Shaping a minibinder against the antitoxin RelB

The binder covers a surface of the bacterial addiction module antitoxin RelB that runs from an N-terminal strand, with its exposed backbone, to neighboring helices bearing both hydrophobic and positively charged side chains.

Target sequence: MEVRYSIALHPSVHKEDLPKLDKMWRRKIRDSVRSKLTTAPELFGVPLRQTLGGLRKLRVGDYRVIYQIEKKVVQILIISHRSVVYKDILKRIH

Starting design, an 84-residue minibinder: MSREERRALLEAARAYIFQYGSLGFSLEEAKRLAAEALARGGRVPPGYPSPEVARREMAEASPRELRRYRRVVRAARRLLRELQ

Co-folded model of the target and the binder:
């Protein structure tokens, strides 16, 4: 599929989320972001509901990529393990 | 193009290349993805630190981090030359 969206990372993704990942998971997440979020982020990620409306979740194994779509930009807000992702959403996103 | 436009495009190129590199893309792939972003309207991604904040963080960076940052800057300048 053609690249149609660019990626922007929340500062905490740069500073906190990505450094915690081992190389294997960072590579898998990179590949999923490239193949799915730069092409059809509205197709591959599922919308979150209720108080988290407007956000979408992409599953990559045990990890979740939380993002939103603004025009042609996918803003990645969180990359974290499934066990803590909702806690991280509440903490990072009021 | 004006000096202001060139500066804005350079900032956007640096931001995109840096962010794709943070995700683990090679420098060449990051340049290609940045070129596609610029072609769509090219602006600094939301939440990307200002040049002043970025320089301050690099002043505290390890030599390895500084070398990577400098490589990103050079790649961004090369990309802009290629687009003209």
């Amino acid at each position: 599929m053609e690249v149609r969206y660019s990626i922007a990372l929340h500062p905490s993704v740069h500073k906190e989320d990505l450094p915690k990942l081992d190389k294997m998971w960072r590579r898998k997440i990179r590949d999923s972001v490239r193949s799915k979020l730069t092409t059809a982020p509205e197709l591959f990620g599922v919308p979150l509901r209720q108080t988290l409306g407007g956000l979408r979740k992409l599953r990559v194994g045990d990890y979740r990529v939380i993002y939103q779509i603004e025009k042609k930009v996918v803003q990645i807000l969180i990359i974290s393990h499934r066990s803590v992702v909702y806690k991280d959403i509440l903490k990072r996103i009021h | 193009m004006s000096r202001e436009e060139r500066r804005a495009l350079l900032e956007a190129a640096r931001a995109y290349i840096f962010q794709y590199g943070s995700l683990g893309f090679s420098l060449e792939e990051a340049k290609r993805l940045a070129a596609e972003a610029l072609a769509r309207g090219g602006r600094v991604p939301p939440g990307y630190p200002s040049p002043e904040v970025a320089r301050r963080e690099m002043a505290e960076a390890s030599p390895r981090e500084l070398r990577r940052y400098r490589r990103v800057v050079r790649a961004a300048r090369r990309l802009l030359r290629e687009l003209q």

All structures and binding outcomes here are computed, not measured. Each candidate makes one or more swaps in the current lead, which is initially the starting design.

Together, G24D and R40W are predicted to weaken binding greatly. In the lead, the backbone of loop residue G24 hydrogen-bonds to target R30, while R40, in helix 2, bonds to the backbone of target V3 and R4. The variant finds no reliable binding position, and either swap could be responsible.

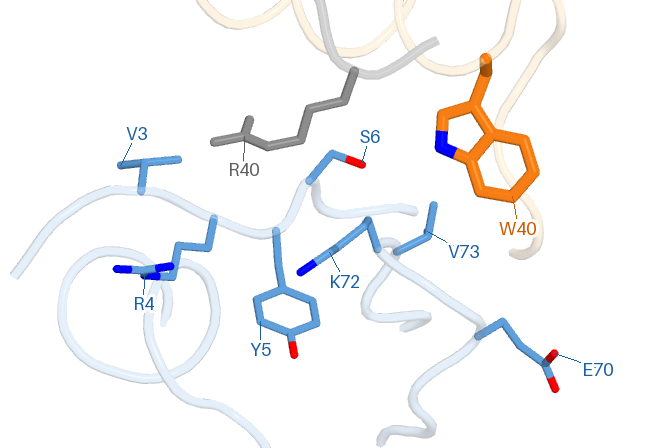
R40W overlaid on the lead near target V3, R4 and Y5, with the old side chain gray, the new one orange and target residues blue. Throughout, dashed lines are the polar contacts of just the one model drawn; the text counts only contacts that most of the models share.

In silico, the affinity of the Q19F, L23Y, G47P variant falls far below the lead's, and its placement is uncertain. Helix 1 residue Q19 originally hydrogen-bonds to the backbone of target L9, which phenylalanine's side chain cannot do. Tyrosine may crowd the spot where L23 meets target L9 and L18, while loop residue G47 only grazed target P11.

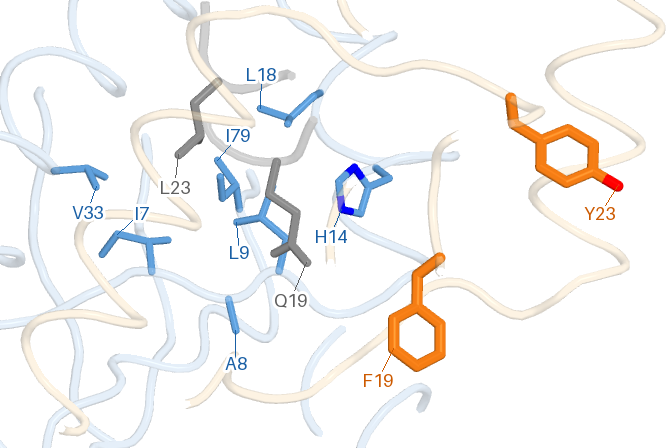
L23Y and Q19F overlaid near target A8, L9 and L18.

The Y20V, E36V variant is judged a much poorer binder in the model, with no dependable pose. Y20 in helix 1 had rested against target I7 and bonded to its backbone, and E36 in helix 2 had touched target V3. Valine is shorter than either and suits helices poorly, which may contribute.

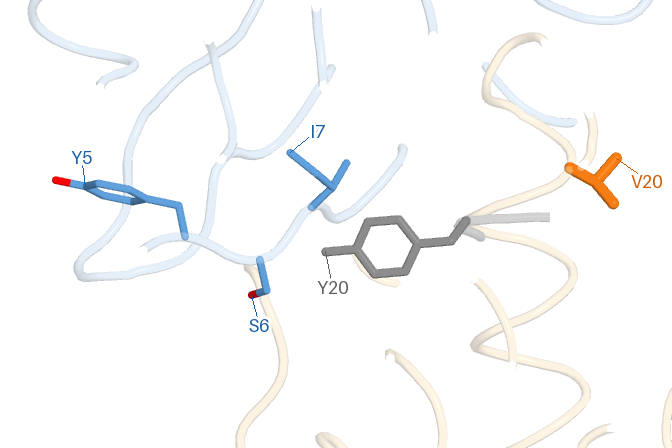
Y20V overlaid near target Y5, S6 and I7.

L23Q alone gives a far worse predicted binder, one that cannot be placed with confidence. Leucine had nestled against target L9 and L18. Glutamine is similar in size but polar, so this patch probably needs a hydrophobic partner.

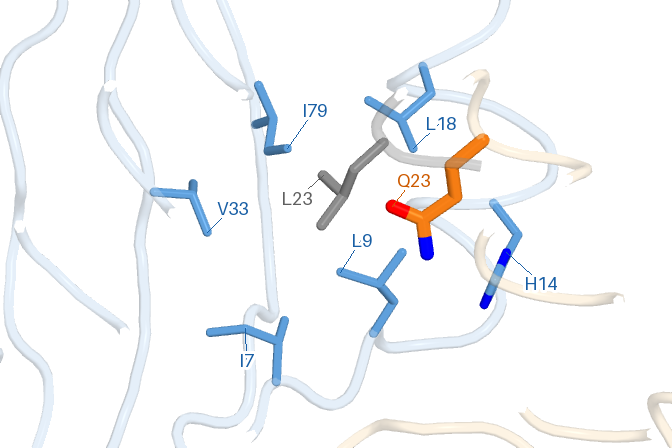
L23Q overlaid near target L9, H14 and L18.

Carrying G24K, the modelled complex appears much less stable and has no well-defined arrangement. Glycine may permit a loop shape that presents its backbone to target R30, a shape that both lysine and the earlier aspartate could disturb.

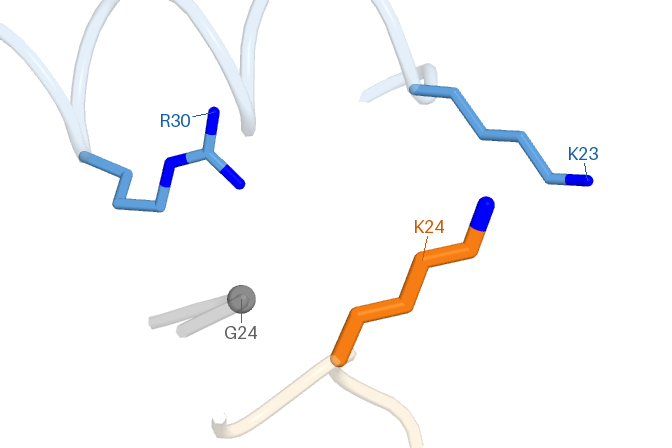
G24K overlaid near target K23 and R30.

Applied to the lead, F25E with E36D strongly disfavors predicted binding. The ring of loop residue F25 had lain against target R30 and R34, and E36 against target V3. Glutamate might seem a natural partner for arginines, yet this variant has no credible pose.

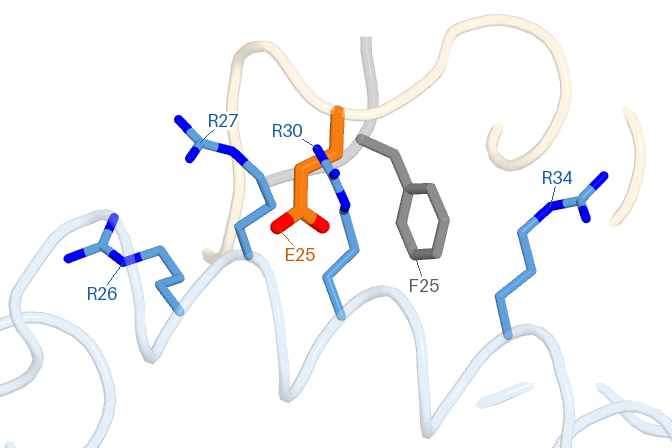
F25E overlaid near target R26, R30 and R34.

F18L, Q19M and R40F are expected to weaken binding severely, leaving the pose unresolved. They replace the helix 1 ring that touches target H14 and two polar side chains at the target's backbone. Lost hydrogen bonds are a plausible cause, though the three swaps cannot be separated.

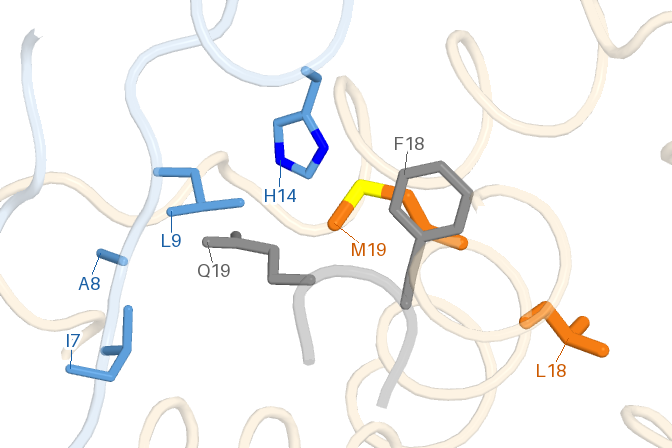
Q19M and F18L overlaid near target A8, L9 and H14.

With L23K and P46I, computed affinity declines steeply and no trustworthy pose emerges. Lysine puts a charge where leucine met target L9 and L18, echoing the polar swap L23Q. The loop also loses the proline that lay against target Q75.

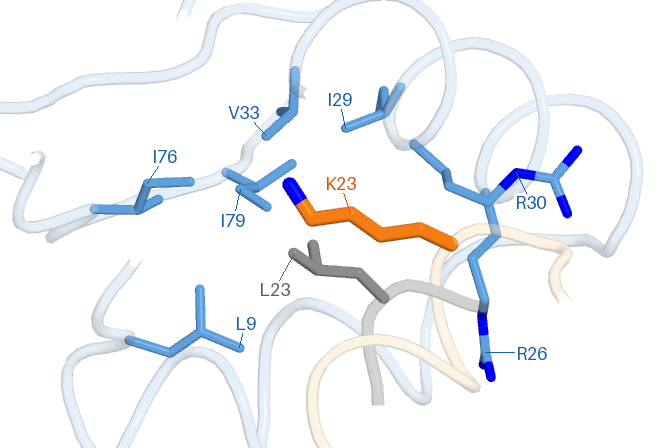
L23K overlaid near target L9, R30 and V33.

The Q19R, Y20I, E36L variant is judged to bind far less well in the model, and its position is unclear. The original residues met target A8 and L9, I7, and V3, respectively, so the swaps may unsettle the fit along the whole N-terminal stretch.

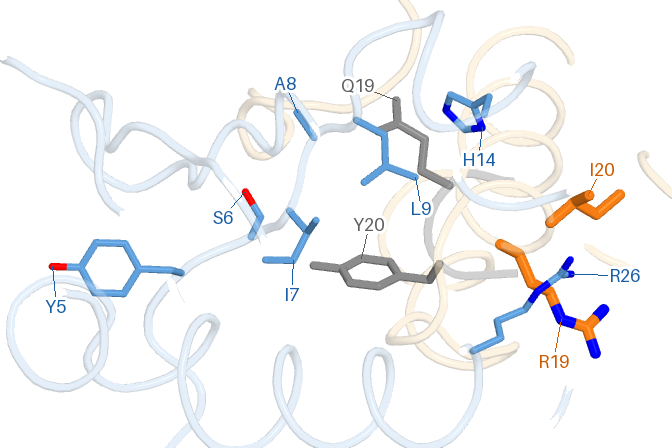
Q19R and Y20I overlaid near target I7, A8 and L9.

Combining Q19F, L23Y and E29R makes a much worse predicted binder, also without a reliable pose. Beyond repeating two helix 1 swaps, it replaces the helix 2 glutamate that forms a salt bridge with target R34 by a like charge, which could repel.

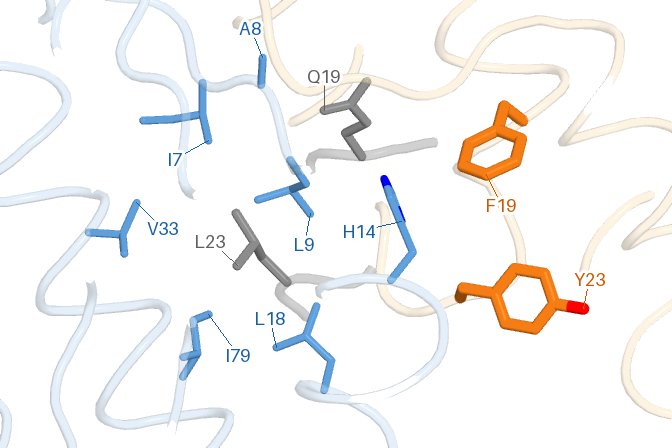
L23Y and Q19F overlaid near target I7, L9 and L18.

With F25Q, the computed complex appears far less stable, and the binder's placement is doubtful. Neither glutamine nor the earlier glutamate offers a ring, suggesting that target R30 and R34 favor a broad, flat surface to lie against.

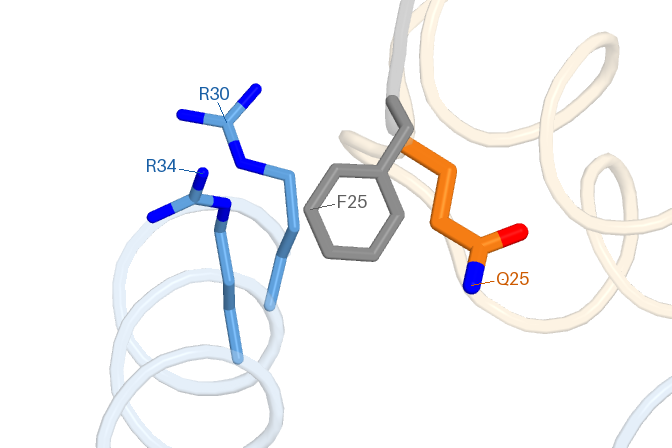
F25Q overlaid near target R30 and R34.

Applied to the lead, Y48F favors predicted binding and is carried forward. The swap removes a hydroxyl from the loop after helix 2. Neither ring touches the target consistently at this stage, so contacts do not explain the gain.

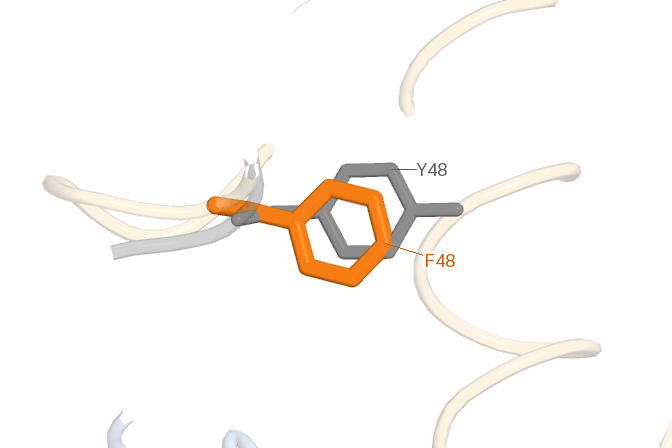
Y48F, with no target residue close enough to draw.

G42D and A54M together improve predicted binding, and this candidate becomes the current lead. Loop residue G42 had no lasting contact, whereas aspartate hydrogen-bonds to target S6, and binder R40 gains a bond to the same serine. Position 54, in helix 3, stays off the target. The polar network is a likely explanation, but methionine may contribute indirectly.

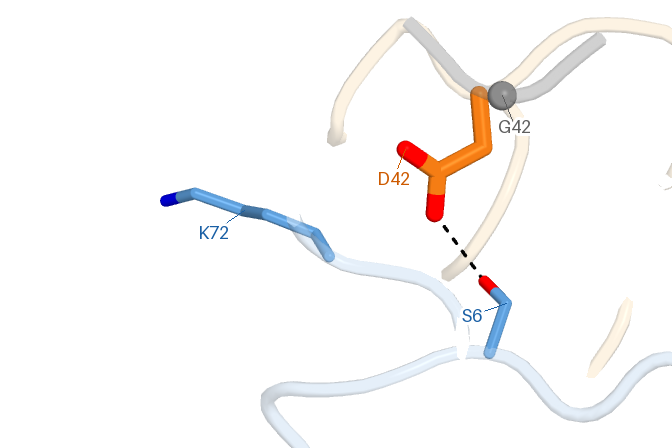
G42D with target S6 and K72.

In silico, the S22L, P46V variant's affinity drops far below the lead's. In helix 1, S22 only brushes the target in this lead, while leucine presses on target L9 and H14 and bonds through its backbone to target R26. Meanwhile, P46 had rested on target V73 and Q75, but valine merely skims target L9 and Q75. The added contacts may not repay the looser loop.

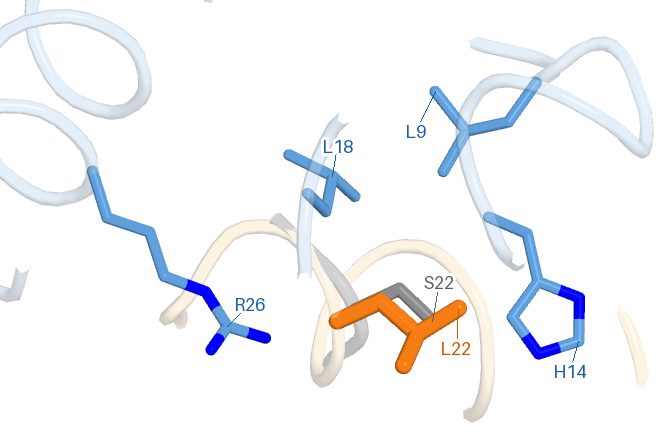
S22L with target L9, H14, L18 and R26.

The variant with binder swaps A8E, Y16F and V73F is judged a better binder in the model and takes over as lead. Position 16, in helix 1, touches target S6 with either ring, while binder positions 8 and 73, in helices 1 and 4, make no steady contact. Binder F48 now reaches target L77, although Q19 loses its packing on target L9, and L23 on target L18. No single swap can be credited.

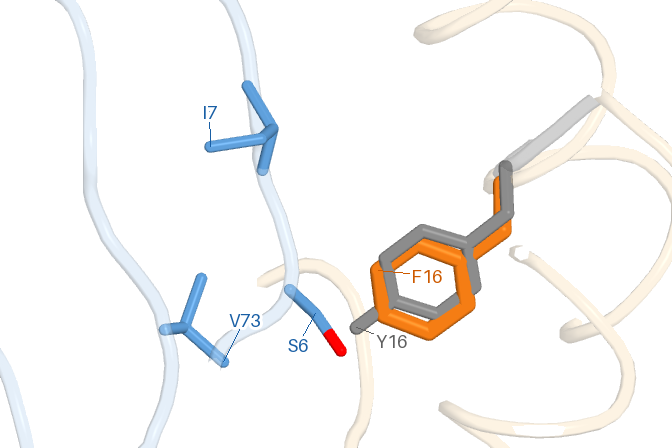
Y16F with target S6, I7 and V73.

G21H yields a much worse predicted binder than the lead. Neither residue at this helix 1 position holds a target contact, and binder Q19 and L23 even regain their packing on target L9 and L18. The contacts do not account for the loss, but histidine may strain the binder's own fold.

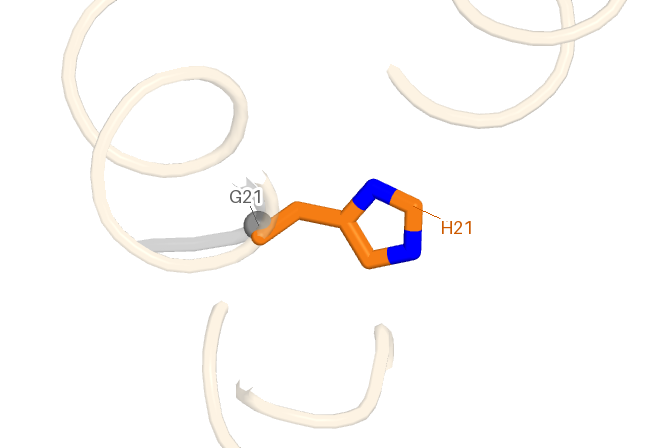
G21H, with no target residue near enough to show.

Carrying L66R, the modelled complex appears less stable. This helix 4 position stays off the target before and after, but binder F48 loses target L77 as L23 regains target L18. Replacing a hydrophobic side chain with a charged one may shift the binder's internal packing.

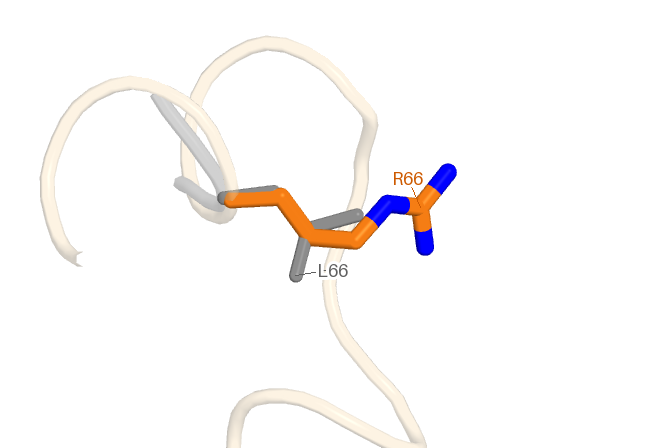
L66R, with no target residue within drawing range.

Applied together, G21H and K31M strongly disfavor predicted binding. Neither position 21 nor position 31, in helix 2, holds a target contact before or after, but binder S22 loses a hydrogen bond to target H14. G21H suffices for a large loss, so methionine's own effect is unclear.

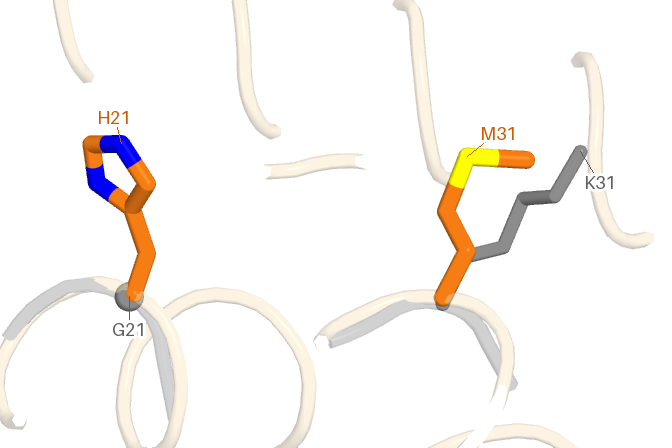
G21H and K31M, with no target residue close enough to draw.

G21H paired with A39R is predicted to weaken binding greatly. Position 39, in helix 2, has no steady target contact as alanine or arginine, nor does position 21, though binder Q19 regains its packing on target L9. Histidine at 21 is again the likely burden.

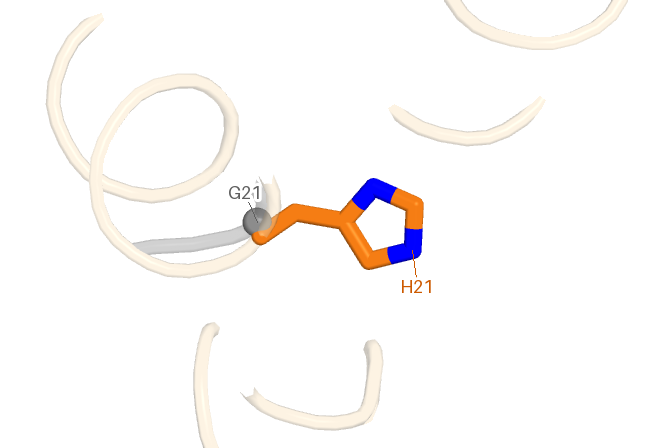
G21H, with no target residue near enough to show.

The best design overall carries the binder swaps A8E, Y16F, G42D, Y48F, A54M and V73F. It is predicted to bind far better than the starting design, with a confidently modelled interface.

Final sequence: MSREERRELLEAARAFIFQYGSLGFSLEEAKRLAAEALARGDRVPPGFPSPEVMRREMAEASPRELRRYRRVFRAARRLLRELQ

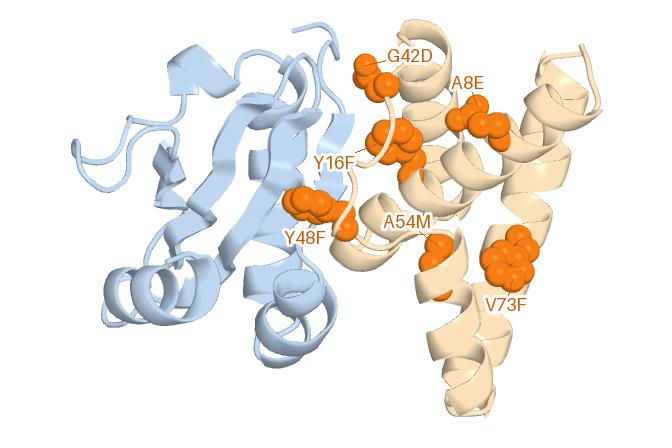
The final complex, with the target pale blue, the binder pale orange and side chains that differ from the start as orange spheres.

Against RelB, the predictions favor polar partners along the N-terminal strand. Binder Q19, Y20 and R40 hydrogen-bond to the backbone of target L9, I7 and R4, and both R40 and D42 bond to target S6. Hydrophobic side chains supply the packing: L23 on target L9, F25 on target R30 and R34, F18 on target H14, and F48, which in the final model spans target A8, L9, H10, Q75 and L77. Binder E29 and E57 add salt bridges to target R34 and K15.

Single swaps give the firmest guidance, favoring leucine at binder position 23, an aromatic ring at 25, phenylalanine over tyrosine at 48, and glycine at 21 and 24. Support for the strand's hydrogen-bonding partners is less direct, since they changed only in combinations. The predictions advise against polar side chains at 23 or 25, lysine at 24, histidine at 21 and arginine at 66, even though the last two make no steady contact with the target.